Side-chain replacements in a minibinder for a hydrogenase maturation protease

The target is a hydrogenase maturation protease from Pseudomonadota.

Target sequence: MSAASGNGVRPVVVFAIGNPSRGDDAIGPLIYARLTAWLDAQGLAESFDLYEDFQLQIEHAIDLKGRQMALFIDAGDNTPGPFTFSRIAPHEGIAHTSHALPPESVLQVYRQIEGEEPPPAFVLCVRGEQFGLGKPPGAAAESHIEQAWAFLAEICHPPELAVWMKAAAVA

Starting binder sequence: NEEERERIEEIKEEFEELKREAIDPRLALLVELAFEKGMEDVENGELTPEELEEVKERAERKLEREREKEER

Predicted structure:
Amino acid sequence: MSAASGNGVRPVVVFAIGNPSRGDDAIGPLIYARLTAWLDAQGLAESFDLYEDFQLQIEHAIDLKGRQMALFIDAGDNTPGPFTFSRIAPHEGIAHTSHALPPESVLQVYRQIEGEEPPPAFVLCVRGEQFGLGKPPGAAAESHIEQAWAFLAEICHPPELAVWMKAAAVA
Amino acid sequence: NEEERERIEEIKEEFEELKREAIDPRLALLVELAFEKGMEDVENGELTPEELEEVKERAERKLEREREKEER
């Protein structure tokens, strides 16, 4: 039976990634806002630290310290709809790709900085269709958000590693 | 160009100073990794020197936030 990880560190960290001004890239920010309000309403806020950003950065790695689980929320145009939920591991070979830093690289940075394995980490990637600047999310994206939300609400009430591991294995 | 190269060298020196100021070896390594990623992106044409300076400023703010946590 585990208690919260580390004094002063909430056991789950969530990184919601996306640019709300770029169509379906608003998915991350939208889920961030809904999750924040919902966790408060459920009395679960003390179990989660939530971060929002347009993209992942190297320094996000240190926010993983002491956590029982990490969740990255993002949108993808190559993701099977409505969403995927998968476990990830550090990846040494992520270098000269696009300027967007993938979550596996953040895990690798953690390993380099802390000299230990990062906490179990997962990606919720929601299918987006269009990412045009100045556009709101489309109807398909809204449907994908609702389906991803139903899933997310189920696994966060309460958050348990065994549940997340099982959900990622069947996806 | 020569002006961009000079600006990049100035930003590099600022990163080295920030790394030295970190005191905590973990945070110093964080700064080094942030710089290495930023330089890689500049070399690949993904970042401008101005954007590399923003990387430095973001790392600097992160170090300050971490210092504040430890003091509390």
């Amino acid at each position: 039976m585990s208690a919260a990880s580390g004094n002063g560190v909430r056991p789950v960290v969530v990184f919601a990634i996306g640019n709300p001004s770029r169509g379906d890239d608003a998915i991350g920010p939208l889920i961030y806002a809904r999750l924040t309000a919902w966790l408060d309403a459920q009395g679960l806020a003390e179990s989660f630290d939530l971060y929002e950003d347009f993209q992942l950065q190297i320094e996000h790695a240190i926010d993983l310290k002491g956590r029982q689980m990490a969740l990255f929320i993002d949108a993808g145009d190559n993701t099977p709809g409505p969403f995927t939920f998968s476990r990830i591991a550090p990846h040494e070979g992520i270098a000269h790709t696009s300027h967007a830093l993938p979550p596996e690289s953040v895990l690798q940075v953690y390993r380099q900085i802390e000299g230990e394995e990062p906490p179990p980490a997962f990606v919720l990637c929601v299918r987006g269709e269009q990412f045009g600047l100045g556009k709101p999310p489309g109807a398909a994206a809204e449907s994908h958000i609702e389906q991803a939300w139903a899933f997310l609400a189920e696994i966060c009430h309460p958050p348990e590693l065994a549940v997340w591991m099982k959900a990622a294995a069947v996806a | 160009n020569e002006e961009e190269r000079e600006r990049i060298e100035e930003i590099k020196e600022e990163f080295e100073e920030l790394k030295r100021e970190a005191i905590d070896p973990r945070l110093a390594l964080l700064v080094e990794l942030a710089f290495e990623k930023g330089m890689e992106d500049v070399e690949n044409g993904e970042l401008t020197p101005e954007e590399l300076e923003e990387v430095k400023e973001r790392a600097e703010r992160k170090l300050e936030r971490e210092r504040e946590k430890e003091e509390r």

All structures and binding effects described here are computed predictions, and none is an experimental measurement.

The first candidate changes binder aspartate 41 to leucine, in helix 2, and the modelled interface deteriorates sharply. Asp41 has no steady contact with the target, yet with leucine there the binder cannot be placed on the target with confidence. The contacts do not explain this loss. The starting design remains the template, the best design so far, on which the next replacement is made.

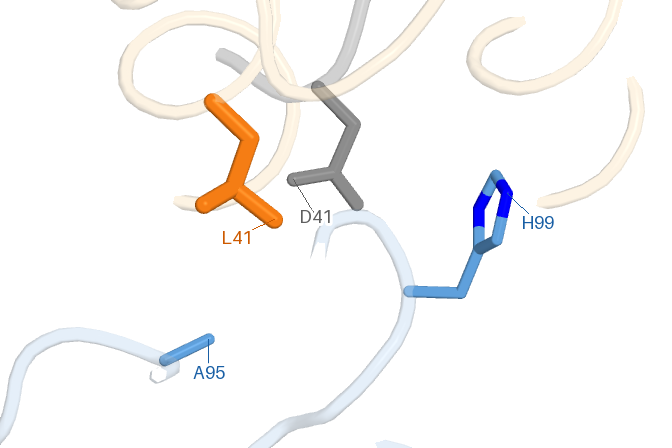
Aspartate 41 to leucine near target Ala95 and His99, with the old side chain in gray, the new one in orange and target residues in blue. The close-ups each come from a single predicted structure, whose polar contacts are dashed; the text follows the consensus of the predictions, so the two can differ.

Replacing alanine 59 with valine, in binder helix 3, is expected to help. Ala59 makes no lasting contact, and Val59 only grazes target Glu59. More changes on binder helix 2: Leu27 now rests on target Ile62, while Leu30 and Leu33 leave target Ile113, and Ala34 leaves target Ile58. The larger side chain may therefore act indirectly, by adjusting how the helices sit. This candidate becomes the template.

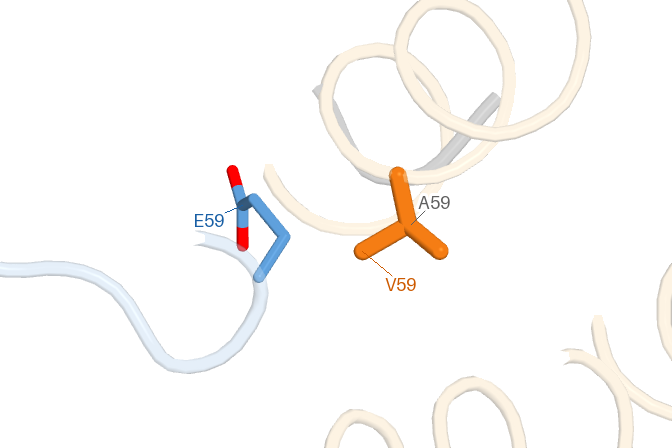
Binder alanine 59 to valine, beside target Glu59.

The next candidate combines leucine 29 to arginine, leucine 30 to valine and valine 59 back to alanine, and it ranks far lower. In helix 2, Arg29 lies against target Ile113 as the leucine did, while Val30 keeps target Glu59 and Ile62 and trades Ile58 for Ile113. Binder Lys37 gains target Leu101, and Ala59 still grazes target Glu59. A positive charge beside a hydrophobic residue could be costly, as could undoing the previous gain, but this candidate cannot separate the causes. The template is unchanged.

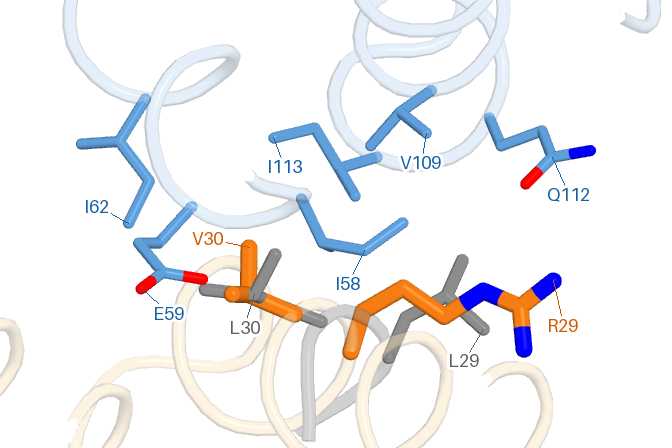
Leucine 30 to valine and leucine 29 to arginine, with target residues including Ile58, Glu59, Ile62 and Ile113.

Lysine 37 to arginine, in helix 2, leaves predicted binding about the same. Lys37 lies against target Ile58, whereas Arg37 brushes Ile58, Ala95, Leu101 and Ser105 without settling on any. Several light contacts seem to be worth about as much as one firmer one, and the template keeps lysine.

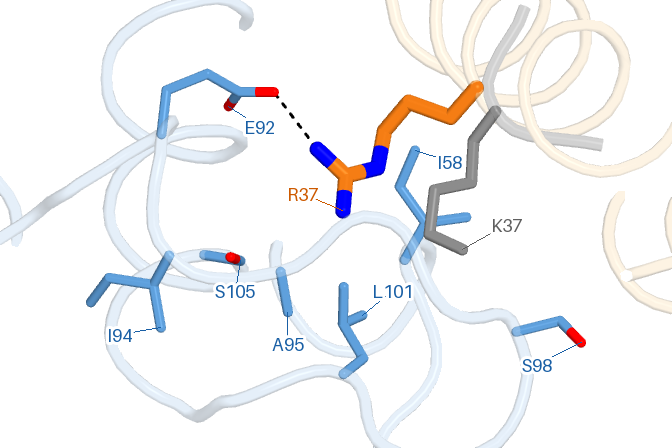
Lysine 37 to arginine, with target residues including Ile58, Ala95, Leu101 and Ser105.

In the loop after helix 2, glutamate 46 to lysine is predicted to be harmless, though no help. The side chain moves from target His99 to the adjacent Ser98. Since reversing the charge matters so little, this contact probably owes little to electrostatics. The replacement is not kept.

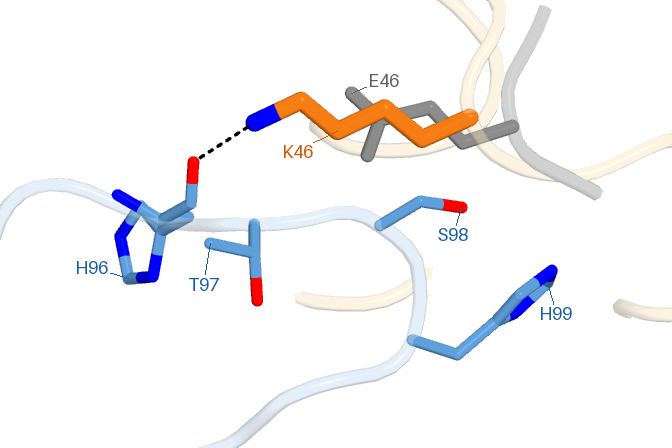
Glutamate 46 to lysine, beside target His96, Thr97, Ser98 and His99.

A candidate with arginine 26 to asparagine, glutamate 40 to aspartate and glutamate 46 to isoleucine ranks level with the template. In helix 2, Asn26 stays on target Ile113 and makes a hydrogen bond to Glu114 where arginine made a salt bridge. The shorter Asp40 loses a faint contact with target His96, Ile46 shifts from target His99 to Thr97 and Ser98, and binder Lys37 leaves target Ile58. A neutral hydrogen bond donor may be an adequate partner for Glu114, although effects could cancel here. None of the three is carried forward.

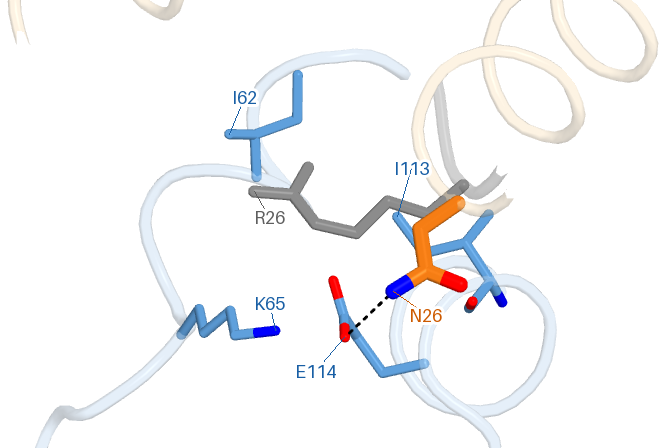
Arginine 26 to asparagine, with target Ile62, Lys65, Ile113 and Glu114.

Changing arginine 20 to lysine, lysine 37 to arginine and asparagine 44 to alanine has little net effect on the modelled interface. Position 20, in helix 1, has no steady contact with either side chain. Arg37 again touches the target only lightly, and Ala44 cannot make the hydrogen bond that Asn44 made to target His96. Binder Leu30 and Leu33 regain target Ile113, which may compensate, or that hydrogen bond may simply be worth little. The template stays as it is.

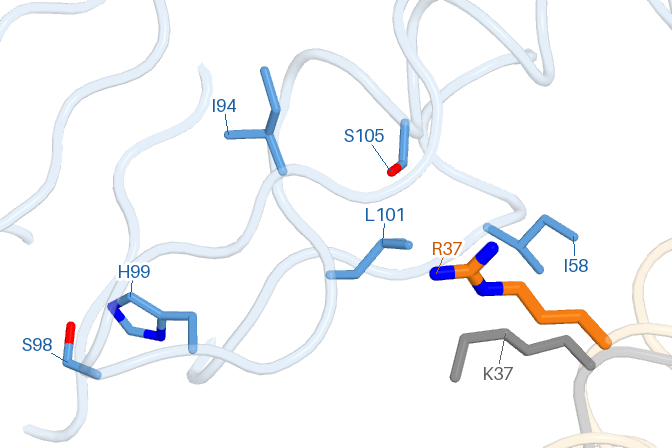
Lysine 37 to arginine, shown with target residues including Ile58, Leu101 and Ser105.

Leucine 29 to glutamate is expected neither to help nor to hurt. Glu29 still lies on target Ile113, presumably through its methylene groups, and binder Lys37 picks up target Leu101. Position 29 thus tolerates a charged residue, so charge as such is an unlikely explanation for the earlier result with Arg29, although its sign could matter. Leucine is retained.

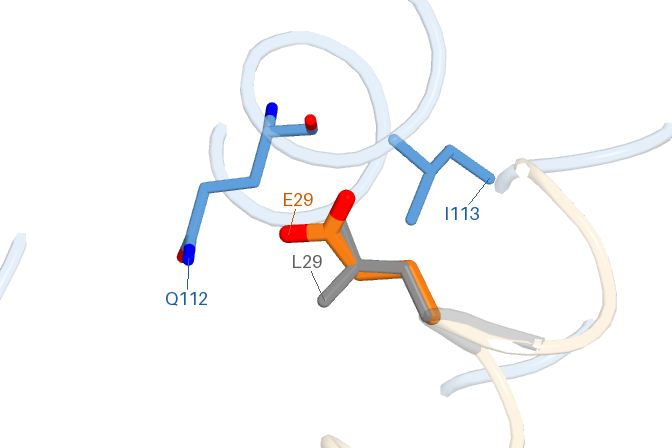
Leucine 29 to glutamate, next to target Gln112 and Ile113.

Leucine 30 to valine, now made alone, is predicted to boost binding. Leu30 contacts target Ile58, Glu59 and Ile62, while Val30 contacts Glu59, Ile62 and Ile113. Binder Ala34 takes up the contact with target Ile58, and binder Lys37 reaches target Leu101. A plausible reading is that a compact hydrophobic side chain lets helix 2 settle better against the three isoleucines. The earlier loss in the candidate containing Val30 therefore points to Arg29, the return to Ala59, or the combination. Val30 joins Val59 in the template.

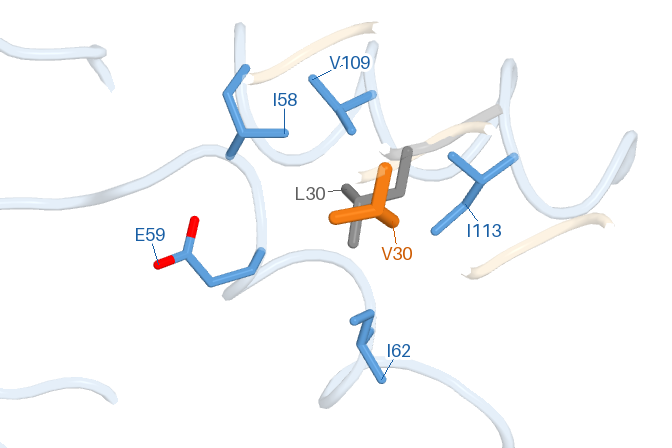
Leucine 30 to valine, among target Ile58, Glu59, Ile62, Val109 and Ile113.

With lysine 62 to arginine, glutamate 70 to alanine and arginine 72 to glutamine, the modelled interface improves. In helix 3, Arg62 keeps the lysine's packing against target Glu59 and Ile62 and its salt bridge to Asp63, and adds a hydrogen bond to the backbone of Glu59. Arginine's guanidinium group has several donors and can serve two partners at once. Binder Glu66 also leaves target Ile62 and no longer sits near the like charge of Asp63. Positions 70 and 72 have no steady target contact before or after, so Arg62 is a plausible contributor, but its effect is not isolated. All three replacements enter the template.

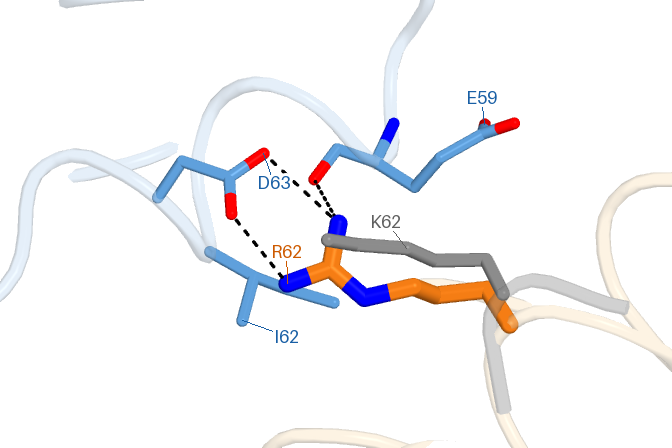
Lysine 62 to arginine, with target Glu59, Ile62 and Asp63.

Glutamate 40 to glycine, in helix 2, makes no appreciable difference to predicted binding. Only a glancing contact with target His96 disappears, which suggests that this side chain contributes little. The template keeps glutamate.

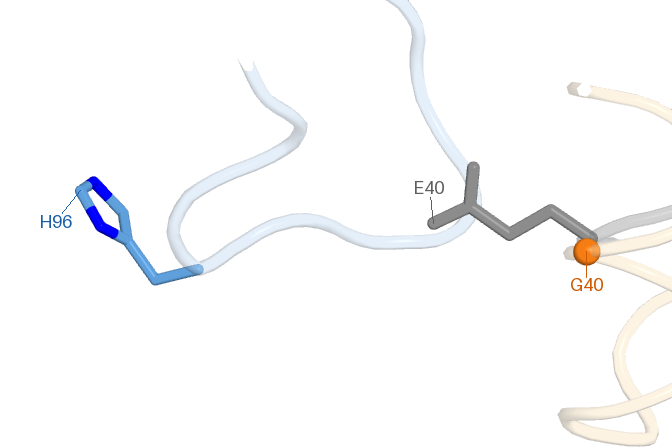
Glutamate 40 to glycine, near target His96.

Together, arginine 26 to lysine, glutamate 40 to aspartate and arginine 62 to glycine are predicted to diminish binding greatly. No reliable binding arrangement emerges, so new contacts cannot be read. In the template, Arg26 pairs with target Glu114 and Arg62 with target Asp63. Lysine preserves the first charge and position 40 has been tolerant, whereas glycine removes the second side chain entirely and tends to weaken helices. Gly62 is the natural suspect, but this is an inference from a combined change. The candidate is set aside.

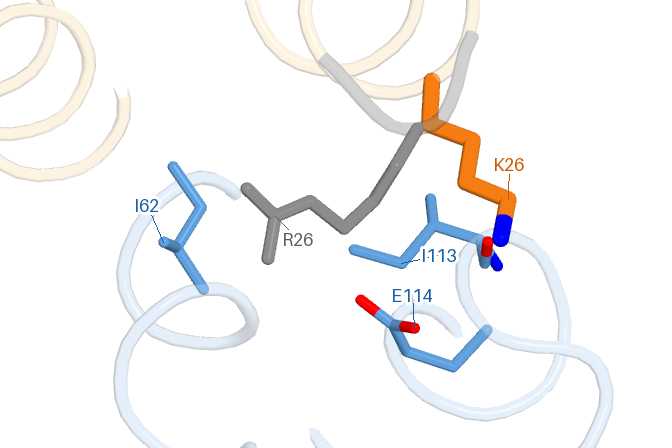
Arginine 26 to lysine, with target Ile62, Ile113 and Glu114.

Another candidate changes arginine 26 to tryptophan, glutamate 46 to threonine and arginine 62 to tyrosine, and it ranks far lower. Again the binder's position on the target is uncertain. Bulky, neutral aromatic rings cannot form the salt bridges to target Glu114 and Asp63, and may not fit where flexible arginines did. Position 46, which contacts target His99 in the template, has accepted other residues, but blame cannot be assigned to one replacement. The template stands.

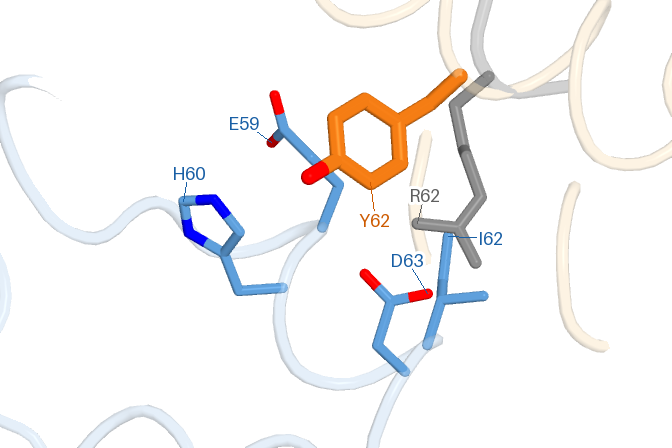
Arginine 62 to tyrosine, with target Glu59, His60, Ile62 and Asp63.

Arginine 58 to glutamine, in helix 3, is predicted to be harmful. Arg58 lies against target Gln57 and Glu59, making a hydrogen bond to the first and a salt bridge to the second. Gln58 hardly reaches either. Because this replacement is made alone, it is direct evidence that the position matters, probably through both length and positive charge. Arginine stays.

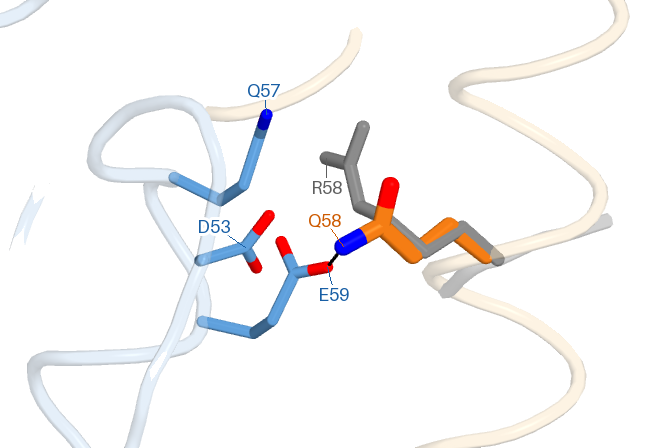
Arginine 58 to glutamine, with target Asp53, Gln57 and Glu59.

Leucine 27 to phenylalanine, in helix 2, ranks about the same as the template. The ring rests on target Ile62 as leucine did, while binder Arg26 loses its packing against target Ile113 and Glu114. The extra bulk appears to bring no net benefit and is not adopted.

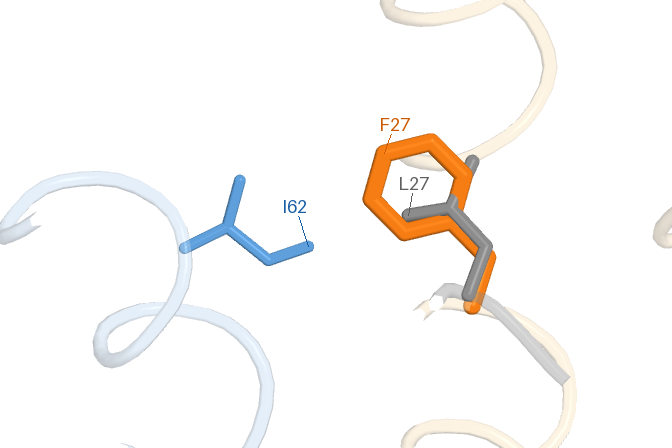
Leucine 27 to phenylalanine, beside target Ile62.

The best design overall is the template carrying Val30, Val59, Arg62, Ala70 and Gln72. It ranks far higher than the starting design, and its interface is predicted with confidence.

Final binder sequence: NEEERERIEEIKEEFEELKREAIDPRLALVVELAFEKGMEDVENGELTPEELEEVKERVERRLEREREKAEQ

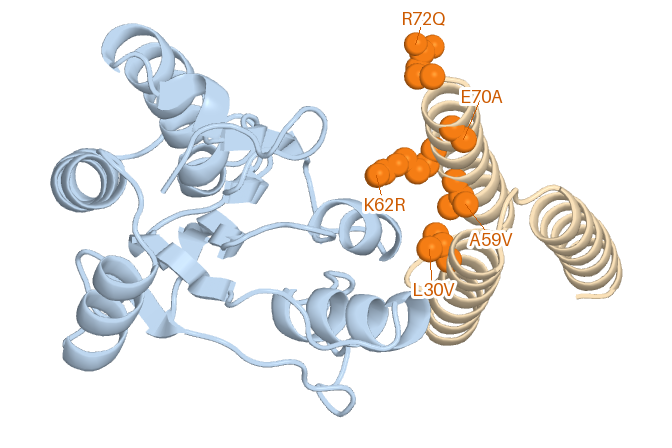
The whole final complex, with the target in pale blue, the binder in pale orange and the side chains that differ from the start as orange spheres.

For this target, the predictions favor a hydrophobic face on binder helix 2 laid across target Ile58, Ile62 and Ile113. Binder Leu27, Leu29, Val30, Leu33 and Ala34 supply it, and Lys37 extends it to target Leu101. Valine is preferred to leucine at binder position 30, and to alanine at position 59, even though the latter scarcely meets the target.

Around that face, the predictions favor long, positively charged side chains opposite the target's acids: binder Arg58 for target Glu59 and neighbouring Gln57, and binder Arg62 for target Asp63 and the Glu59 backbone. Binder Arg26 pairs with target Glu114, though asparagine may suffice there. Binder positions 27, 29, 37, 40 and 46 each accept some variation without gain. The changes to avoid are glutamine at 58, leucine at 41, Arg29 together with a return to Ala59, and combinations that replace both Arg26 and Arg62 while leaving position 62 uncharged.